Researcher: A tryptophan on a loop marks the site on our target, an MmcQ/YjbR family DNA-binding protein from Chryseobacterium.

The target sequence is: MYEFIQKCCLAGKGVEEDYKREWDAVRYLIGGKMFALVGNYKDGRAILSLKHSPEYGIEIKERYPDIIPGYYLNKTHWSSIFIDGNVPESVVKEMISQSYDLVLKSLSKTVQREIMGV

The starting nanobody, numbered sequentially, is: QVQLVESGGGLVQPGRSLRLSCAASGYTVGDVLMAWYRQAPGKQRELVASIDIIGIIRYADSVKGRFTISRDNGKNTVYLQMNSLKPEDTAVYYCNVVFEDYWGQGTQVTVSS

Co-folded model of the target and the binder:
Amino acid sequence: MYEFIQKCCLAGKGVEEDYKREWDAVRYLIGGKMFALVGNYKDGRAILSLKHSPEYGIEIKERYPDIIPGYYLNKTHWSSIFIDGNVPESVVKEMISQSYDLVLKSLSKTVQREIMGV
Amino acid sequence: QVQLVESGGGLVQPGRSLRLSCAASGYTVGDVLMAWYRQAPGKQRELVASIDIIGIIRYADSVKGRFTISRDNGKNTVYLQMNSLKPEDTAVYYCNVVFEDYWGQGTQVTVSS
Repeated sequence: MYEFIQKCCLAGKGVEEDYKREWDAVRYLIGGKMFALVGNYKDGRAILSLKHSPEYGIEIKERYPDIIPGYYLNKTHWSSIFIDGNVPESVVKEMISQSYDLVLKSLSKTVQREIMGV
Repeated sequence: QVQLVESGGGLVQPGRSLRLSCAASGYTVGDVLMAWYRQAPGKQRELVASIDIIGIIRYADSVKGRFTISRDNGKNTVYLQMNSLKPEDTAVYYCNVVFEDYWGQGTQVTVSS
């Protein structure tokens, strides 16, 4: 699961990976803004935190018990996925892609063009 | 919209105390990992203290025993009490929501005789 998550996050154009040693956490960023966080829940289980619309967040958490409100993050726009849980890889990949796209679109148009090469 | 506003900086003599405040909006300070960083001229920004959602606190070795981070959820504010200040503590101090890189404007602390 970890290798799959890293692969999906790094597949986006312009993605940077950085390690926060103090919290044993890996961030994935585009244009200096985080779209994915791999960290630890309070009980030590690994979580992947991703950004979404408020409406999507409500729907996805109703569907998957292993998706919870974003840990350490804004609960309306972020959710955390237990990496050892039962969320299908196809759903994880879709959520990573959606988070990347949301954060990309939040960047200035100049920065978006620089990243995407248009 | 997230906004962090630091206050409480100033010019003080060595050995004196200051209390920094960080008033937050757009985030509930008890729900996120909050930190104080500092940056001296010509140096990299460094972690000073952090407080997490369950109250676990970390300090940089250089400030342990002298600085105290605390949180008032009712005022949505994080504090840094700085005692026994040294010239080496001179820096701009920043409040930060750690993982999302929300930063305040900074408050200057100058420790000089």

Where do they meet?

Modeller: That tryptophan, W23, touches binder residues L33, L47, S50, R58, V98 and F99. The target's Y71 and Y72 meet CDR2, and its R27 meets CDR3. All structures and outcomes here are computed, not measured, and may be mistaken.

Researcher: With D31R in CDR1, does the nanobody hold on as well?

Modeller: No, it is predicted to hold less well. D31 only grazes the target's Y72, L73 and K75, and the arginine variant has no reliable placement. A positive charge near K75 may be unwelcome.

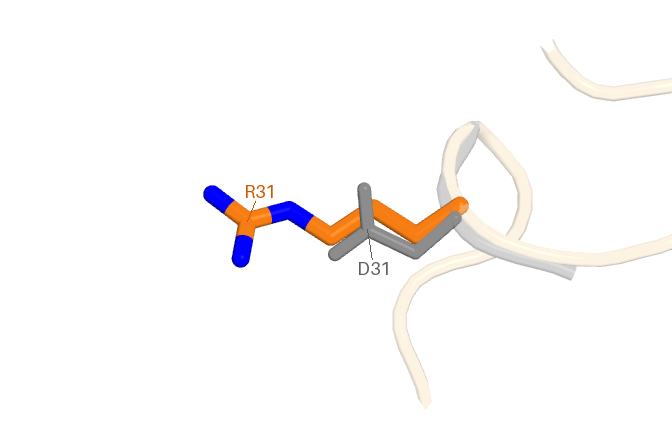
D31R laid onto the earlier pose, with no target residue close enough to draw; close-ups show old side chains gray, new ones orange and target residues blue. In every panel, a dashed line is a polar contact in that particular model; the discussion ignores those that don't recur across predictions.

Researcher: Does L33Y in CDR1, with F99Y in CDR3, bind more tightly?

Modeller: No, less tightly in the prediction. L33 rests against the target's W23 and Y72, while F99 nestles among K20, W23, A25, M34, L37 and Y72. The variant finds no convincing pose. Added bulk or hydroxyls may suit these largely nonpolar surroundings poorly, but either swap could be responsible.

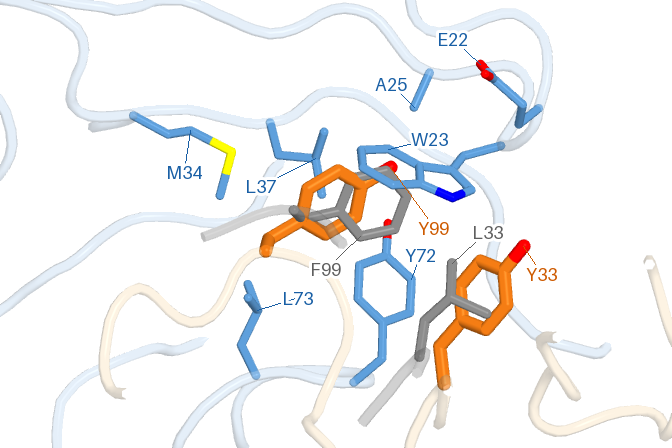
L33Y and F99Y near target W23, M34, L37 and Y72.

Researcher: How would I53S in CDR2, with D101N in CDR3, change engagement?

Modeller: Predicted engagement is about unchanged, so we keep the start. I53's packing against target Y71 and D101's salt bridge with target R27 both dwindle to glancing contacts. Neither seems essential here.

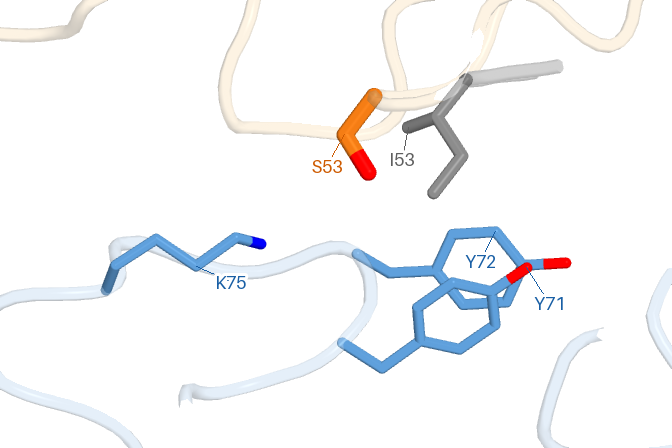
I53S beside target Y71, Y72 and K75.

Researcher: True or false: D52N with R58Y, both in CDR2, would outperform the start.

Modeller: False, it is expected to underperform. D52 hydrogen-bonds to target Y72, and R58 to the backbone of target E22. With both replaced, the pose is uncertain, and I cannot separate their effects.

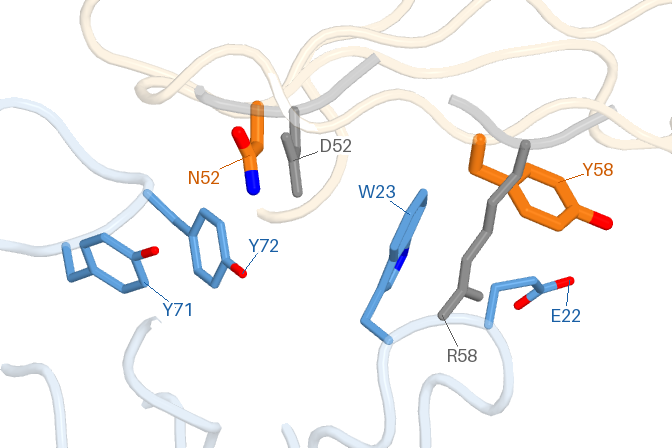
D52N and R58Y near target E22, W23, Y71 and Y72.

Researcher: True or false: I54E in CDR2 would boost affinity.

Modeller: True, predicted affinity rises. Isoleucine has no steady partner, whereas glutamate lies against target K42 and forms a salt bridge with it. That charge pairing probably explains the gain. This becomes the best design so far.

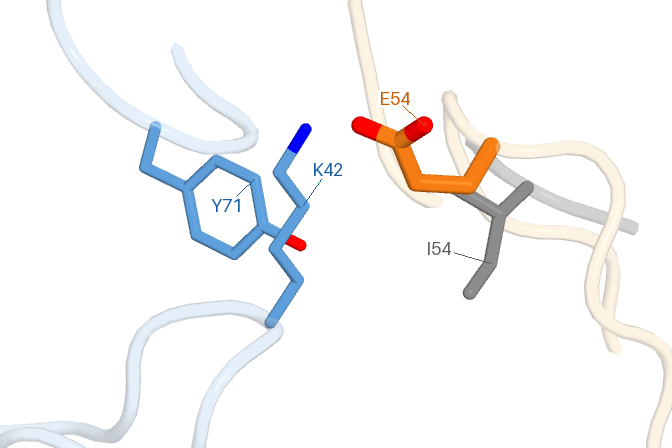
I54E with target K42 and Y71.

Researcher: Briefly, how does F99I change binding?

Modeller: It severely erodes predicted binding. F99 fills the pocket around target W23, M34 and L37, and its backbone hydrogen-bonds to target R27. Isoleucine leaves no dependable pose. It is also hydrophobic, so the ring's size and flat shape probably matter.

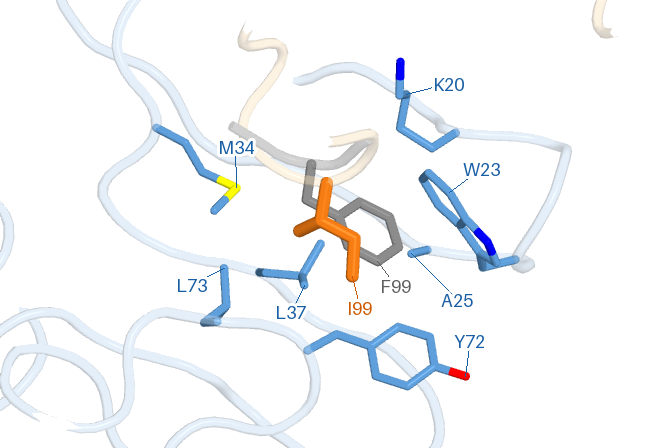
F99I among target K20, W23, A25, M34, L37 and Y72.

Researcher: Does the R58S variant hold on as well as before?

Modeller: Yes, about as well in the model, though we don't keep it. Serine gives up the hydrogen bond to target E22 and makes no lasting contact, suggesting that bond is worth little overall.

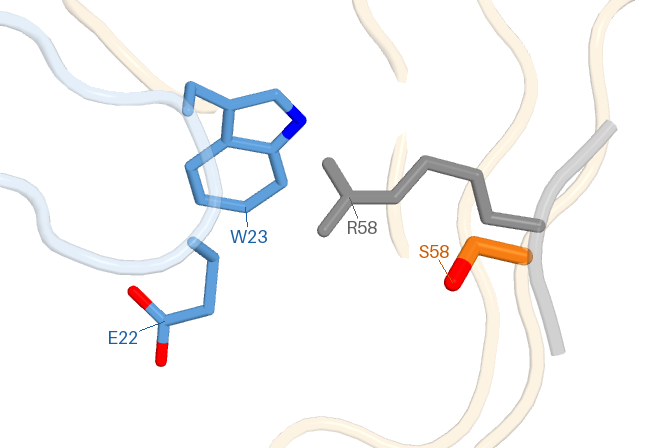
R58S near target E22 and W23.

Researcher: Does R58K with F99G bind more tightly than the best design so far?

Modeller: No, far less tightly by prediction. Lysine keeps position 58 positive, but glycine removes the whole ring from the pocket, and no clear pose emerges. F99I makes me suspect the glycine, although this pair doesn't isolate it.

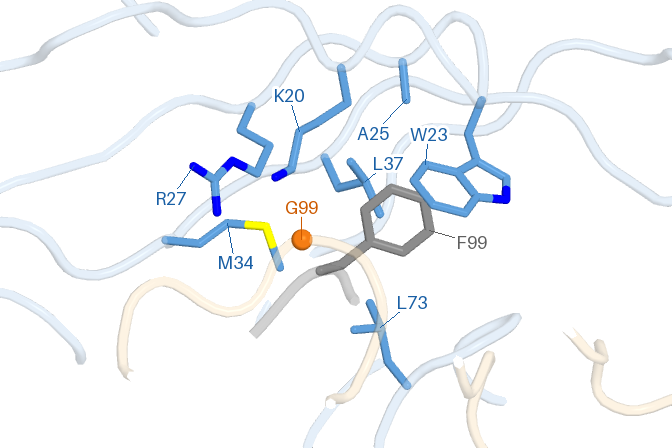
F99G laid onto the earlier pose, among target W23, R27, M34 and L37.

Researcher: How would D31E with E54V change engagement?

Modeller: It weakens modelled engagement. D31's backbone hydrogen bond to target K75 gives way to faint contacts, and valine loses E54's salt bridge with target K42. Either loss could contribute.

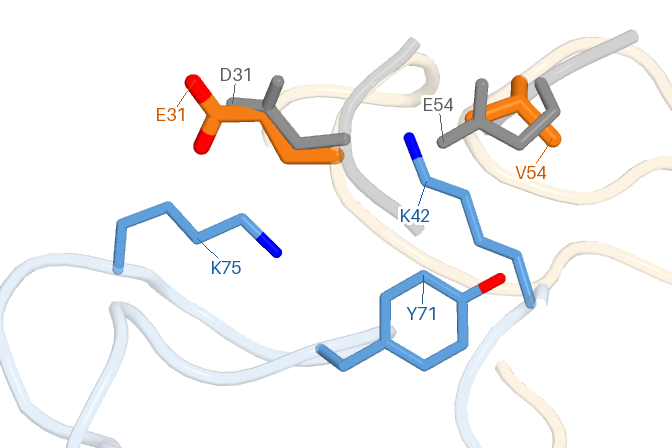
D31E and E54V near target K42, Y71 and K75.

Researcher: True or false: Y27L in CDR1, with I56R in CDR2, would outperform the best design so far.

Modeller: True, it is predicted to, and we keep both swaps. Leucine loses the binder tyrosine's contact with target N74. But where I56 had no steady partner, the long arginine reaches target K42 and hydrogen-bonds to Y71 and Y72. Those bonds are a plausible source of the gain, though the swaps come together.

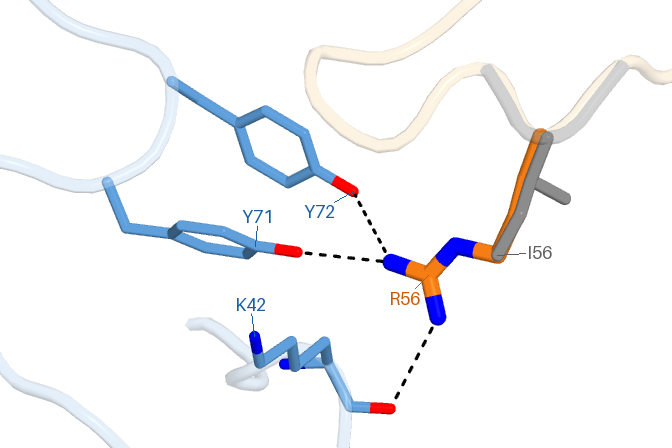
I56R with target K42, Y71 and Y72.

Researcher: True or false: R58Y alone would boost affinity.

Modeller: False, computed affinity stays about level, and we leave it out. Tyrosine loses arginine's bond to target E22 and its contact with W23. That tolerance points toward D52N in the earlier pair, although the surrounding design has changed.

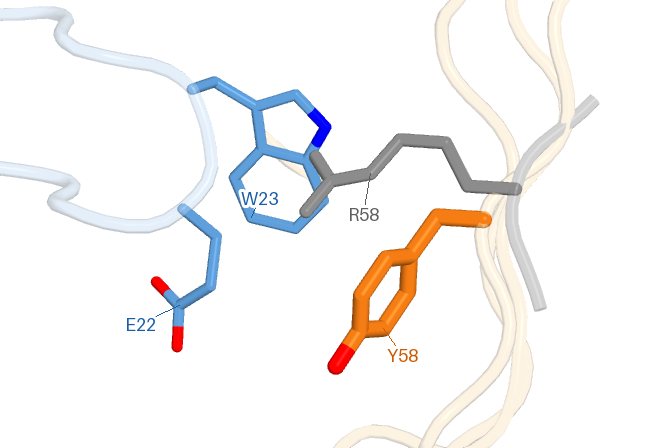
R58Y near target E22 and W23.

Researcher: What does F99I with D101G do to binding?

Modeller: It sharply erodes predicted binding. The pocket's ring and the acid that pairs with target R27 both go, and the model cannot place the binder with confidence. F99I is very costly by itself, so this says little about D101G.

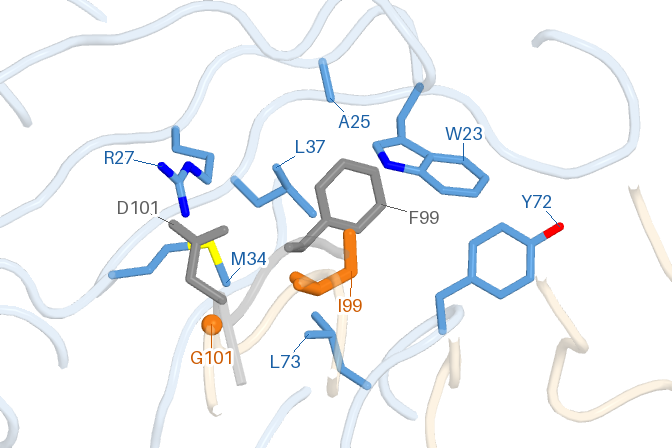
F99I and D101G near target W23, R27, M34 and L37.

Researcher: Does E54G with R58N still hold on as well?

Modeller: No, it is predicted to hold far less well. E54's contact with target K42 disappears, as do R58's with E22 and W23. Since position 58 tolerates serine and tyrosine, I suspect the glycine, which may also loosen CDR2.

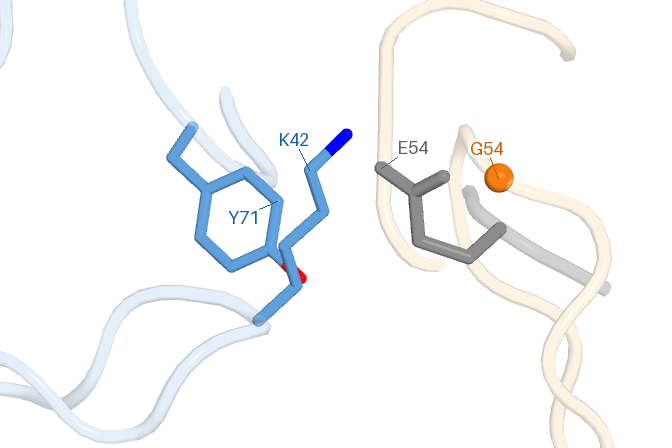
E54G near target K42 and Y71.

Researcher: Does E54Y bind more tightly?

Modeller: No, the prediction is less tightly. Tyrosine leans on target Y71 instead of K42. Aromatic packing apparently doesn't make up for an acid beside that lysine.

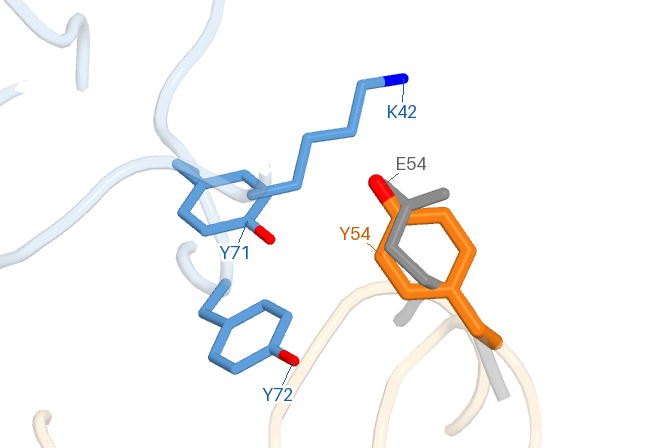
E54Y with target K42, Y71 and Y72.

Researcher: How would R58L change engagement?

Modeller: It strengthens predicted engagement and is carried forward. Leucine drops the bond to target E22 but stays against W23, which serine and tyrosine do not. A compact nonpolar side chain probably suits that ring better than a long charged one.

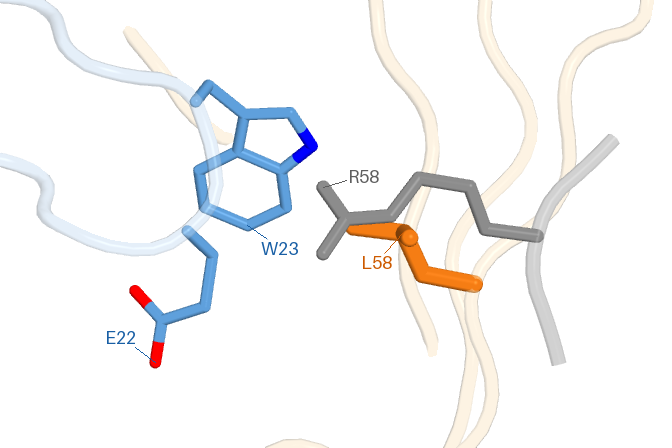
R58L beside target E22 and W23.

Researcher: True or false: D31E with I53P would outperform the best design so far.

Modeller: True in the model, so both stay. E31 still touches target K75 but loses D31's backbone bond to L73. Proline lies against Y71 and Y72 as isoleucine did, while binder D52 stops packing against Y72. The contacts don't explain the gain, though proline might stiffen CDR2.

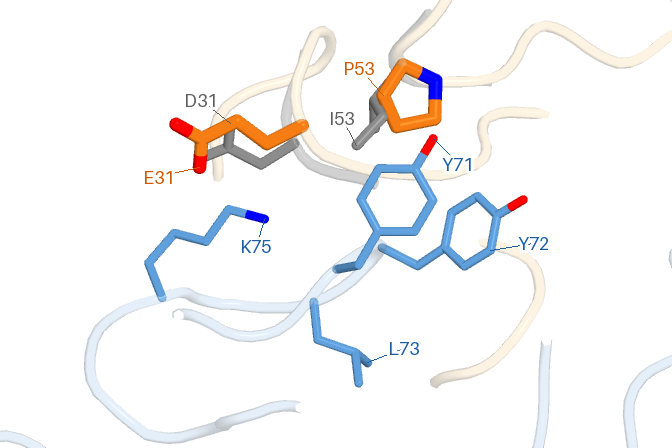
D31E and I53P near target Y71, Y72, L73 and K75.

Researcher: True or false: R56E would boost affinity.

Modeller: False, predicted affinity falls steeply. Glutamate loses arginine's hydrogen bond to target Y71. Binder P53 and E54 also lose Y71, and S50 loses W23. New contacts from binder E31 to K75 and D52 to Y72 evidently don't compensate. R56 may help position CDR2, where another acid could repel E54.

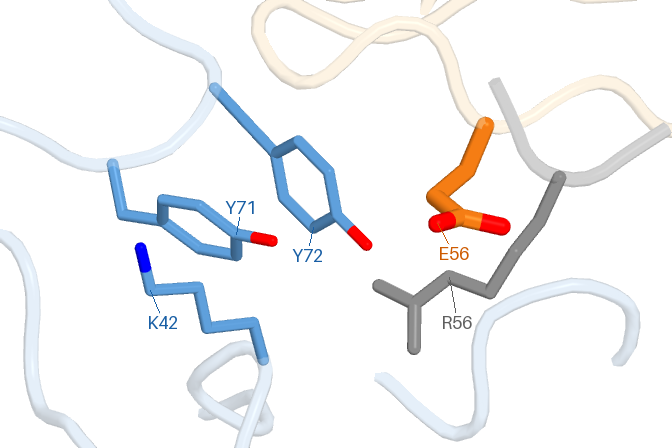
R56E near target K42, Y71 and Y72.

Researcher: Which design is best overall?

Modeller: The one carrying Y27L, D31E, I53P, I54E, I56R and R58L. It is predicted to bind far better than the start, with a confidently modelled interface.

Its sequence is: QVQLVESGGGLVQPGRSLRLSCAASGLTVGEVLMAWYRQAPGKQRELVASIDPEGRILYADSVKGRFTISRDNGKNTVYLQMNSLKPEDTAVYYCNVVFEDYWGQGTQVTVSS

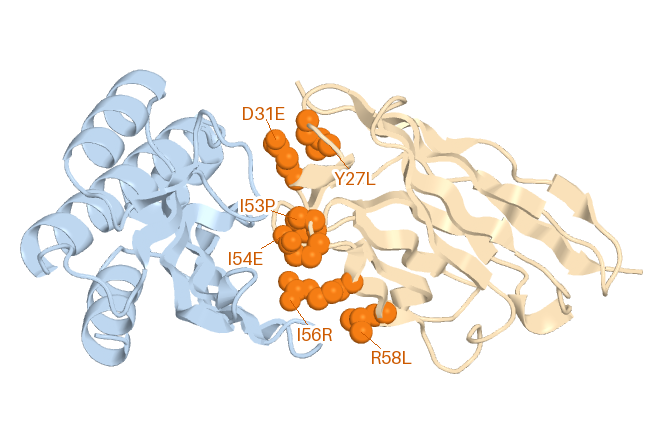
The final complex, target pale blue and binder pale orange, with side chains that differ from the start as orange spheres.

Researcher: So what does this target want from a binder?

Modeller: The predictions favor phenylalanine at binder position 99, filling the pocket lined by target W23, M34, L37 and Y72. Around W23 they favor nonpolar company, with leucine at 58 joining L33, L47 and V98. In CDR2 they favor glutamate at 54 beside target K42, and arginine at 56 bonding to target Y71. E31 and P53 are favored as a pair, while D101's salt bridge with target R27 persists but seems dispensable. They argue against shrinking F99, removing the acid at 54, or putting an acid at 56 or arginine at 31.